Client: Which surface of the target does this binder cover?

Consultant: It covers several β-strands and adjoining loops of a DUF3127 domain-containing protein from Prevotellaceae, where exposed aromatic rings lie among charged side chains. All structures and outcomes here are computed predictions, not assay measurements.

Client: The target sequence is: MSQCKGKVIAIGEIKTGESQRGKWASQQWVVEEQGQQYPEHWVLETFGEDNISKFDLHVGDMVEVRYTARSTEKNGSYYPSNRPWEVAKEQQPA

The starting minibinder, 91 residues long, is: GFEEEEADSPNGFEFTFDEDGVRFIVYPRAEEQPIPEEDFDEVFRISIGFAEDMAEEALRKGETVSEDIMTMTVNGNKYRVTVRVKKLPEN

Here is the predicted structure of the unmutated complex.
Amino acid sequence: MSQCKGKVIAIGEIKTGESQRGKWASQQWVVEEQGQQYPEHWVLETFGEDNISKFDLHVGDMVEVRYTARSTEKNGSYYPSNRPWEVAKEQQPA
Amino acid sequence: GFEEEEADSPNGFEFTFDEDGVRFIVYPRAEEQPIPEEDFDEVFRISIGFAEDMAEEALRKGETVSEDIMTMTVNGNKYRVTVRVKKLPEN
């Protein structure tokens, strides 16, 4: 289990398509670390229309994200997958 | 035929999995992949996410192999991607 905390600074377009198991959907988004001169950034990818709707993200949201970090290998290269399962919107400073 | 159909060169990825999710890929005959370099990373990334769902479902069902065909549009180009997941041998 992994987590990160920060501001949503980018929300990618929702990608969709068809499959034998039904419609799939994917959306990438970025959380920026706060309180640093050179902030770190986390790229998350939500899979599933229900999850995308549930998280209801907007640029500027202050969030704490819990995610599963995995990696897939291809020819000695590793492709990370940061799959969020919980997004808590923190106190909104206004 | 007098022209090529959109689905005449299907792309495919094969992944292995265990209870921790998808770990390895068996890349099918790379020379038969019609995916341009500029589209490849996105096509593959989406395929990985799809394979993770397939592997989780296969684990819950007690299946050791699962296969599906998914469609996607990347940079305006349409792809039909065969995704196959195979459970790692127990030994």

How do they meet?

Consultant: The binder's first helix lies across the target's strands, while its third strand pairs with the backbone at target E18. Binder I46, F50, M70 and M72 gather around target W24. Each round is judged against the parent sequence, meaning the best design so far.

Client: Would the binder bind better or worse after E57R?

Consultant: Neither, it is predicted to be similar. This helix position trades a salt bridge with target R21 for a like charge beside it, while binder D41 gains a hydrogen bond to target Y79. The bridge seems dispensable, and the parent sequence stays.

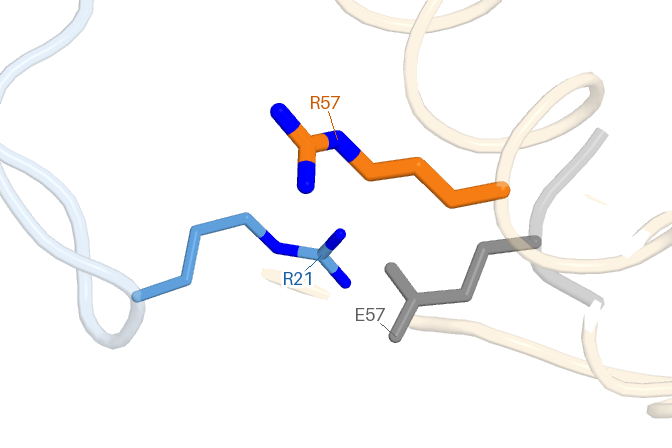
E57R beside target R21, with the old side chain gray, the new one orange and target residues blue. Each close-up shows one of several predicted models, with close polar atoms joined by dashes; the text goes by what most predictions agree on, which may be fewer bonds.

Client: Does D68H give better affinity than the parent sequence has?

Consultant: No, computed affinity is about equal. In the third strand, aspartate hydrogen-bonds to the backbone of target Q20 and R21, whereas histidine rests against R21. New contacts elsewhere, including a salt bridge from binder D53 to target R21, may compensate.

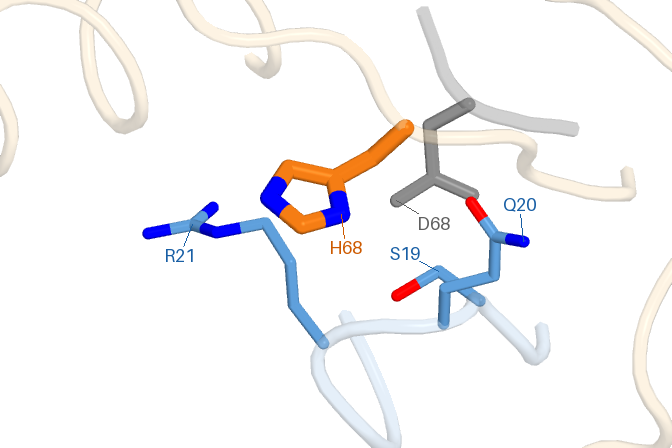
D68H with target S19, Q20 and R21.

Client: Is the D41F+E67D+D68M version a better binder?

Consultant: No, it is predicted to be far poorer. Binder D41 and E67 only graze target Y79 and Q20 respectively, while methionine cannot reproduce D68's side-chain hydrogen bonds. No reliable bound arrangement emerges, so the cause stays unresolved.

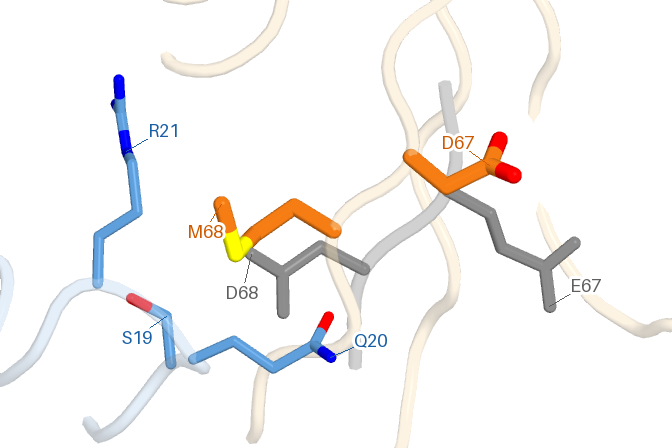
D68M and E67D with target S19, Q20 and R21.

Client: Would binding be better or worse after F50M?

Consultant: Neither, by prediction. The helix phenylalanine lies against target S19, R21, W24 and F47. Methionine keeps the contacts with the aromatic pair, which may be the ones that matter.

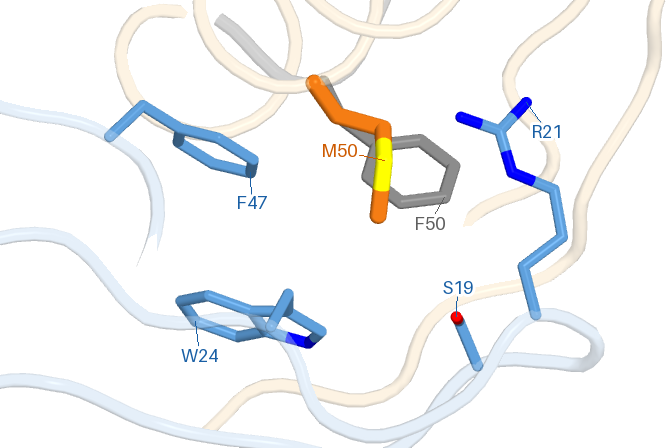
F50M with target S19, R21, W24 and F47.

Client: Does F44L+E52Q+D68G improve affinity?

Consultant: No, expected affinity is far poorer. The substitutions remove a ring touching target Y79, a charge paired with target R83 and a side chain bonded to the target's Q20 loop. The complex cannot be modelled dependably, and no single loss can be blamed.

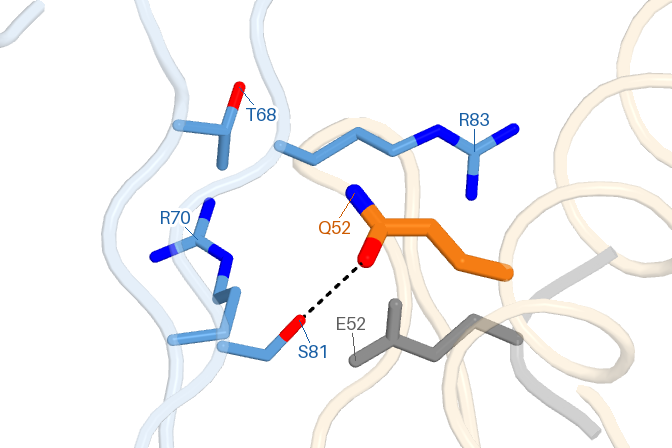
E52Q with target T68, R70, S81 and R83.

Client: Is the V65E version a better binder?

Consultant: No, they are predicted to be on par. Neither side chain makes lasting contact with the target from this third-strand position.

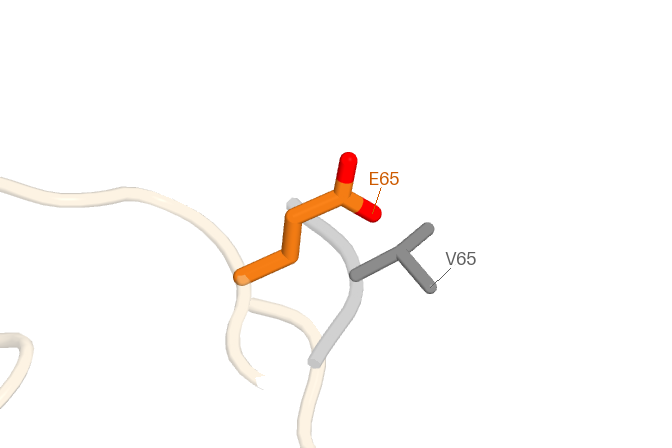
V65E, with no target residue near enough to draw.

Client: Would T71N help or hurt binding?

Consultant: Neither, modelled binding is similar. Threonine's side-chain hydrogen bond to target E18 goes, but the binder's backbone bonds to target E18 and W24 remain. The backbone probably does the work here.

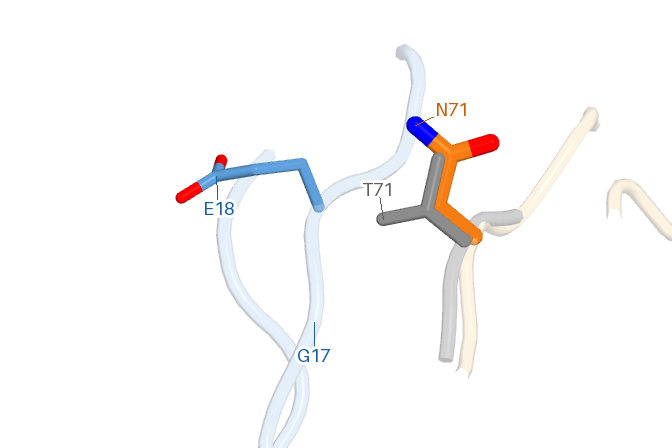
T71N with target G17 and E18.

Client: Does R23L+D68Y+M72N raise affinity?

Consultant: No, predicted affinity falls sharply. Binder R23 has no persistent target contact, D68 holds the target's Q20 loop, and M72 leans on target W24. Polar asparagine may suit that ring poorly, but without a trustworthy bound structure this is conjecture.

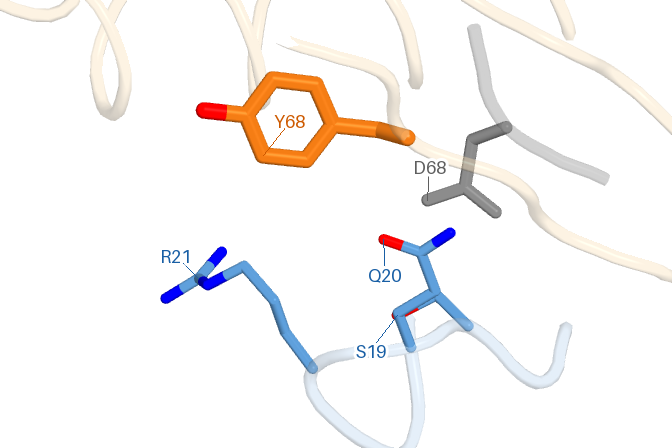
D68Y with target S19, Q20 and R21.

Client: Is the F44V version a better binder?

Consultant: No, it is predicted to be poorer. Both side chains reach target Y79 from the helix, but valine presumably covers less of it than an aromatic ring does. The starting design remains the parent sequence.

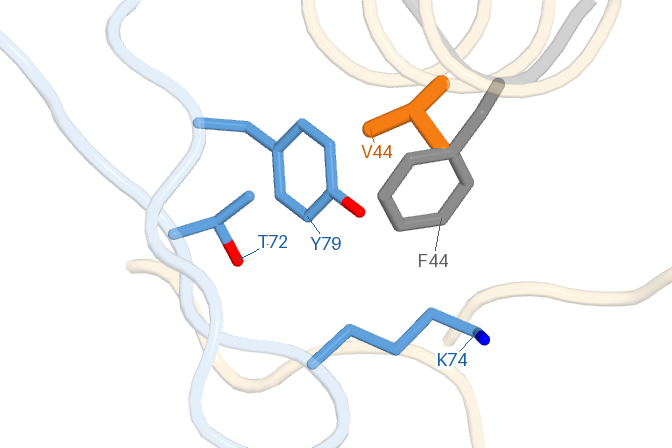
F44V with target T72, K74 and Y79.

Client: Would the binder bind better or worse after E52R?

Consultant: Better, by prediction, so this becomes the parent sequence. Glutamate forms a salt bridge with target R83 and a hydrogen bond with target S81. Arginine reaches from the helix to bond with both backbone and side chain of target T68 and S81, and lies against target R70 and R83. Those gains apparently outweigh the neighboring positive charges and binder F50's lost contact with target F47.

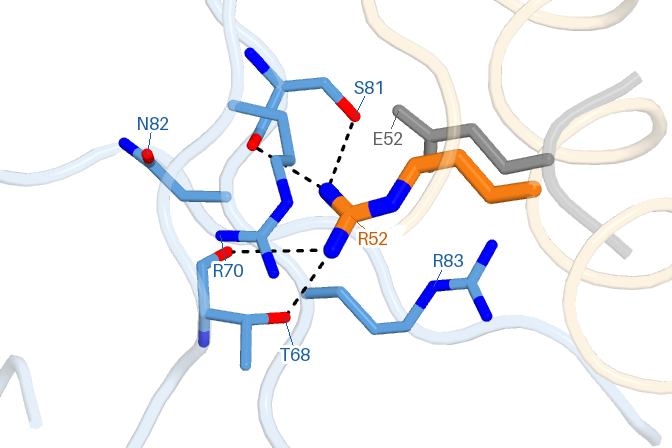
E52R with target T68, R70, S81, N82 and R83.

Client: Does I25H+F44Q+R45Y give better affinity than that?

Consultant: No, computed affinity is much poorer. Binder position 25 has little contact either way. Glutamine gives up F44's packing against target K74 and Y79, while tyrosine still touches target E45 but loses R45's hold on target Q28. The helix substitutions are plausible causes, though neither is isolated.

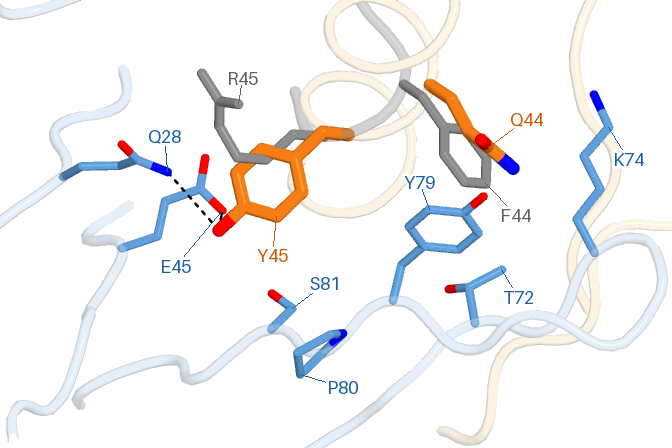
R45Y and F44Q with target Q28, E45, T72, K74, Y79, P80 and S81.

Client: Is the F15V+T16I+P36A version a better binder?

Consultant: Yes, it is predicted to be better, and it becomes the parent sequence. In the binder's first strand, V15 touches target K74 as well as T72, and I16 gains a backbone pairing with target E73. Loop position 36 still makes no lasting contact.

Binder D8 now bonds to target K74 and N75, and binder F13 settles against that lysine, although binder R52 loses hydrogen bonds to target T68 and S81. The strand seems to sit more snugly, but this round alone cannot divide the credit.

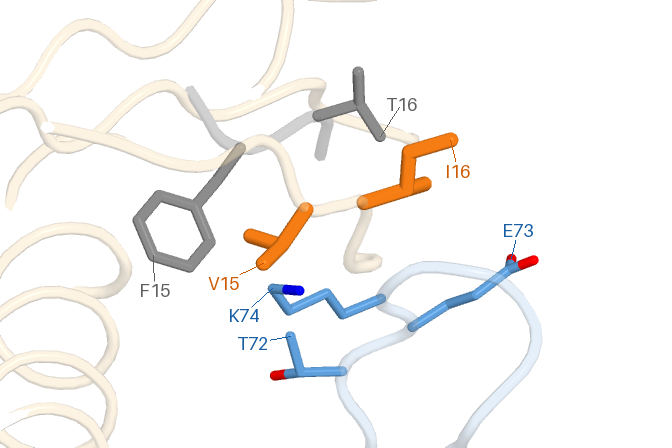
F15V and T16I with target T72, E73 and K74, the old binder laid onto the new pose.

Client: Would binding be better or worse after V15F?

Consultant: Far worse, by prediction, so valine stays. The restored ring merely brushes target T72, and binder D8 and F13 lose their contacts around target K74, even as binder R52 regains a bond to target S81. This isolates position 15: in this background, the smaller side chain probably lets its neighbors approach the target.

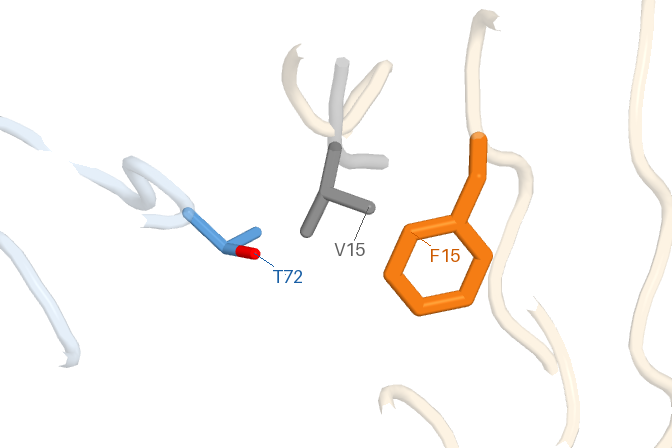
V15F with target T72, the old binder laid onto the new pose.

Client: Does E56D improve affinity?

Consultant: No, expected affinity is about equal. Neither acid engages the target consistently from this helix position.

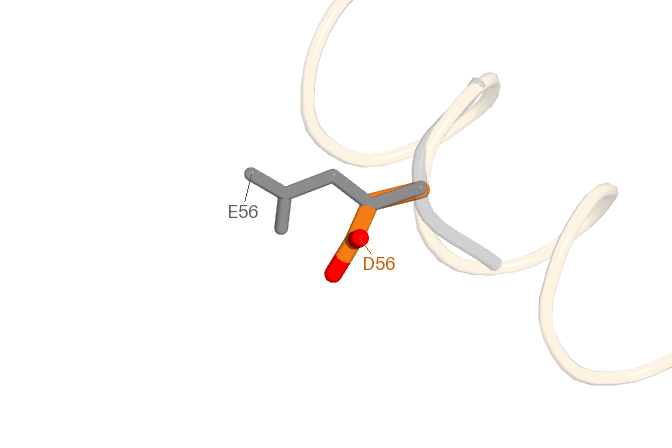
E56D, with no target residue near enough to draw.

Client: Is the E14T+D18A+G49D version a better binder?

Consultant: No, it is modelled as poorer. Binder positions 14 and 18 only skim the target before and after. In the helix, D49 keeps glycine's backbone bond to target R83, adds a salt bridge to it and touches target F47, but sits near the negative target E45. Repulsion might outweigh the gains, though the other substitutions could contribute.

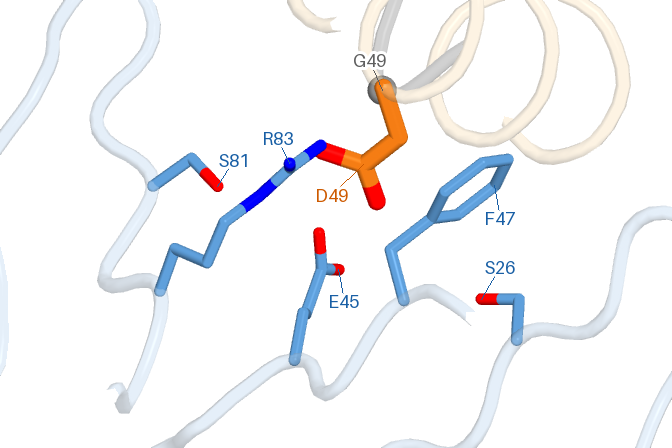
G49D with target S26, E45, F47, S81 and R83.

Client: Would E42Q+D68E+I69L help or hurt binding?

Consultant: It is predicted to hurt greatly. Glutamine loses the salt bridge to target K15. Binder E68 still holds target R21 but releases target Q20, and binder L69 loses the backbone pairing with that same residue. Both helix and third strand may loosen.

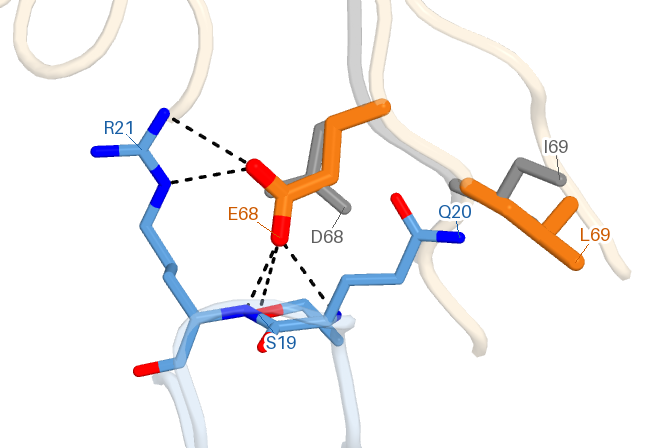
D68E and I69L with target S19, Q20 and R21.

Client: Does R45S give better affinity?

Consultant: No, predicted affinity is far poorer. Arginine extends from the helix across target Q28 and E45, forming a salt bridge with the latter. Serine manages only a hydrogen bond to target E45, and binder D8 loses its bonds to target K74 and N75. Reach and positive charge both seem valuable.

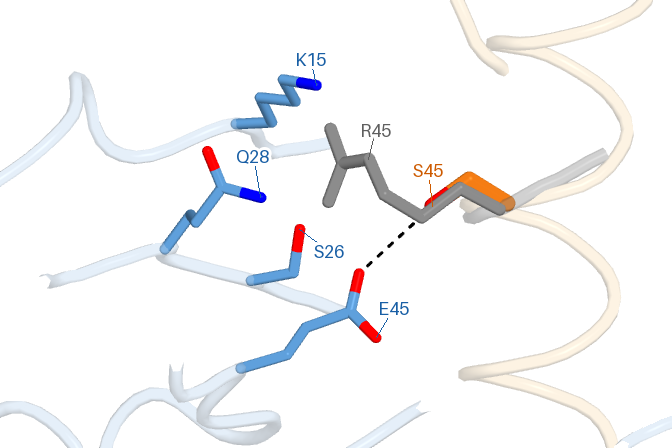
R45S with target K15, S26, Q28 and E45.

Client: Is the E57D version a better binder?

Consultant: No, they are computed to be on par. The shorter acid preserves the salt bridge with target R21.

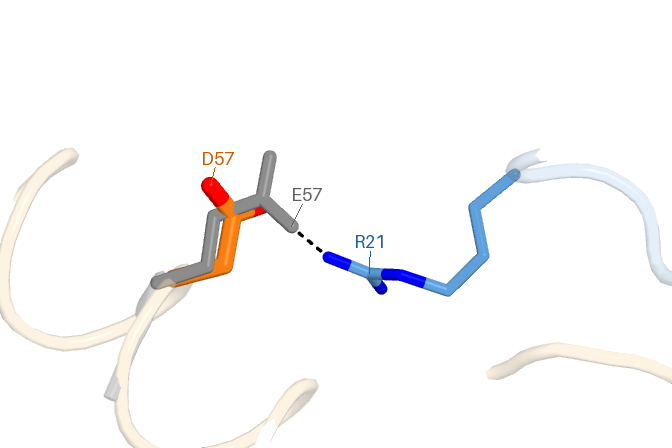
E57D with target R21.

Client: Would the binder bind better or worse after T71Y?

Consultant: Neither, it is expected to be similar. Tyrosine exchanges a side-chain hydrogen bond to target E18 for packing against it. As with asparagine, the backbone bonds to target E18 and W24 persist.

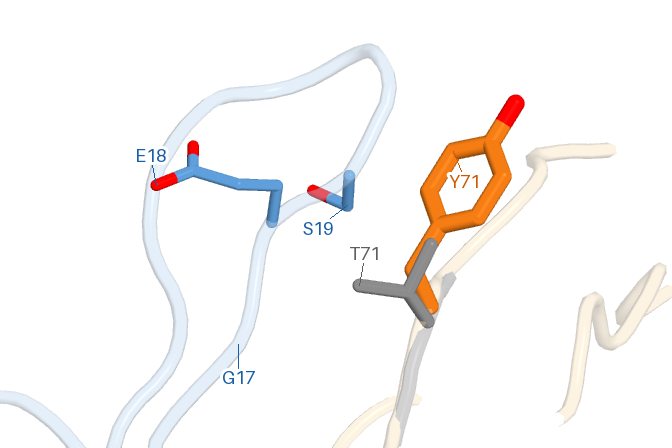
T71Y with target G17, E18 and S19.

Client: Which design comes out best overall?

Consultant: The one carrying F15V+T16I+P36A+E52R. It is predicted to bind far better than the start, with a confidently modelled interface. Its sequence is: GFEEEEADSPNGFEVIFDEDGVRFIVYPRAEEQPIAEEDFDEVFRISIGFARDMAEEALRKGETVSEDIMTMTVNGNKYRVTVRVKKLPEN

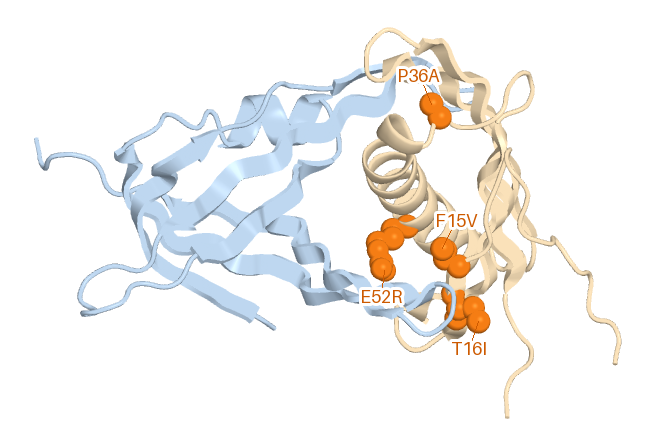
The final complex, with the target pale blue, the binder pale orange and side chains that differ from the start as orange spheres.

Client: So what does this target want from a binder?

Consultant: The predictions favor backbone pairing on both sides of the helix: binder I16 with target E73, and binder I69 and T71 with target Q20 and E18. They favor a compact valine at binder position 15, with binder D8 and F13 engaging target K74.

Along the helix, they favor aromatic F44 against target Y79, a long, positive R45 against target Q28 and E45, and arginine over glutamate at 52, which ends up against target R70 and bonded to target S71 and T72. Hydrophobic side chains surround target W24, with methionine serving about as well as phenylalanine at binder position 50.

Binder positions 56, 57, 65, 68 and 71 tolerate the single substitutions tried, although every combination that alters 68 fares far worse. The predictions argue against restoring the bulky ring at 15, shrinking 44 or 45 and, less certainly, placing an acid at 49 beside target E45.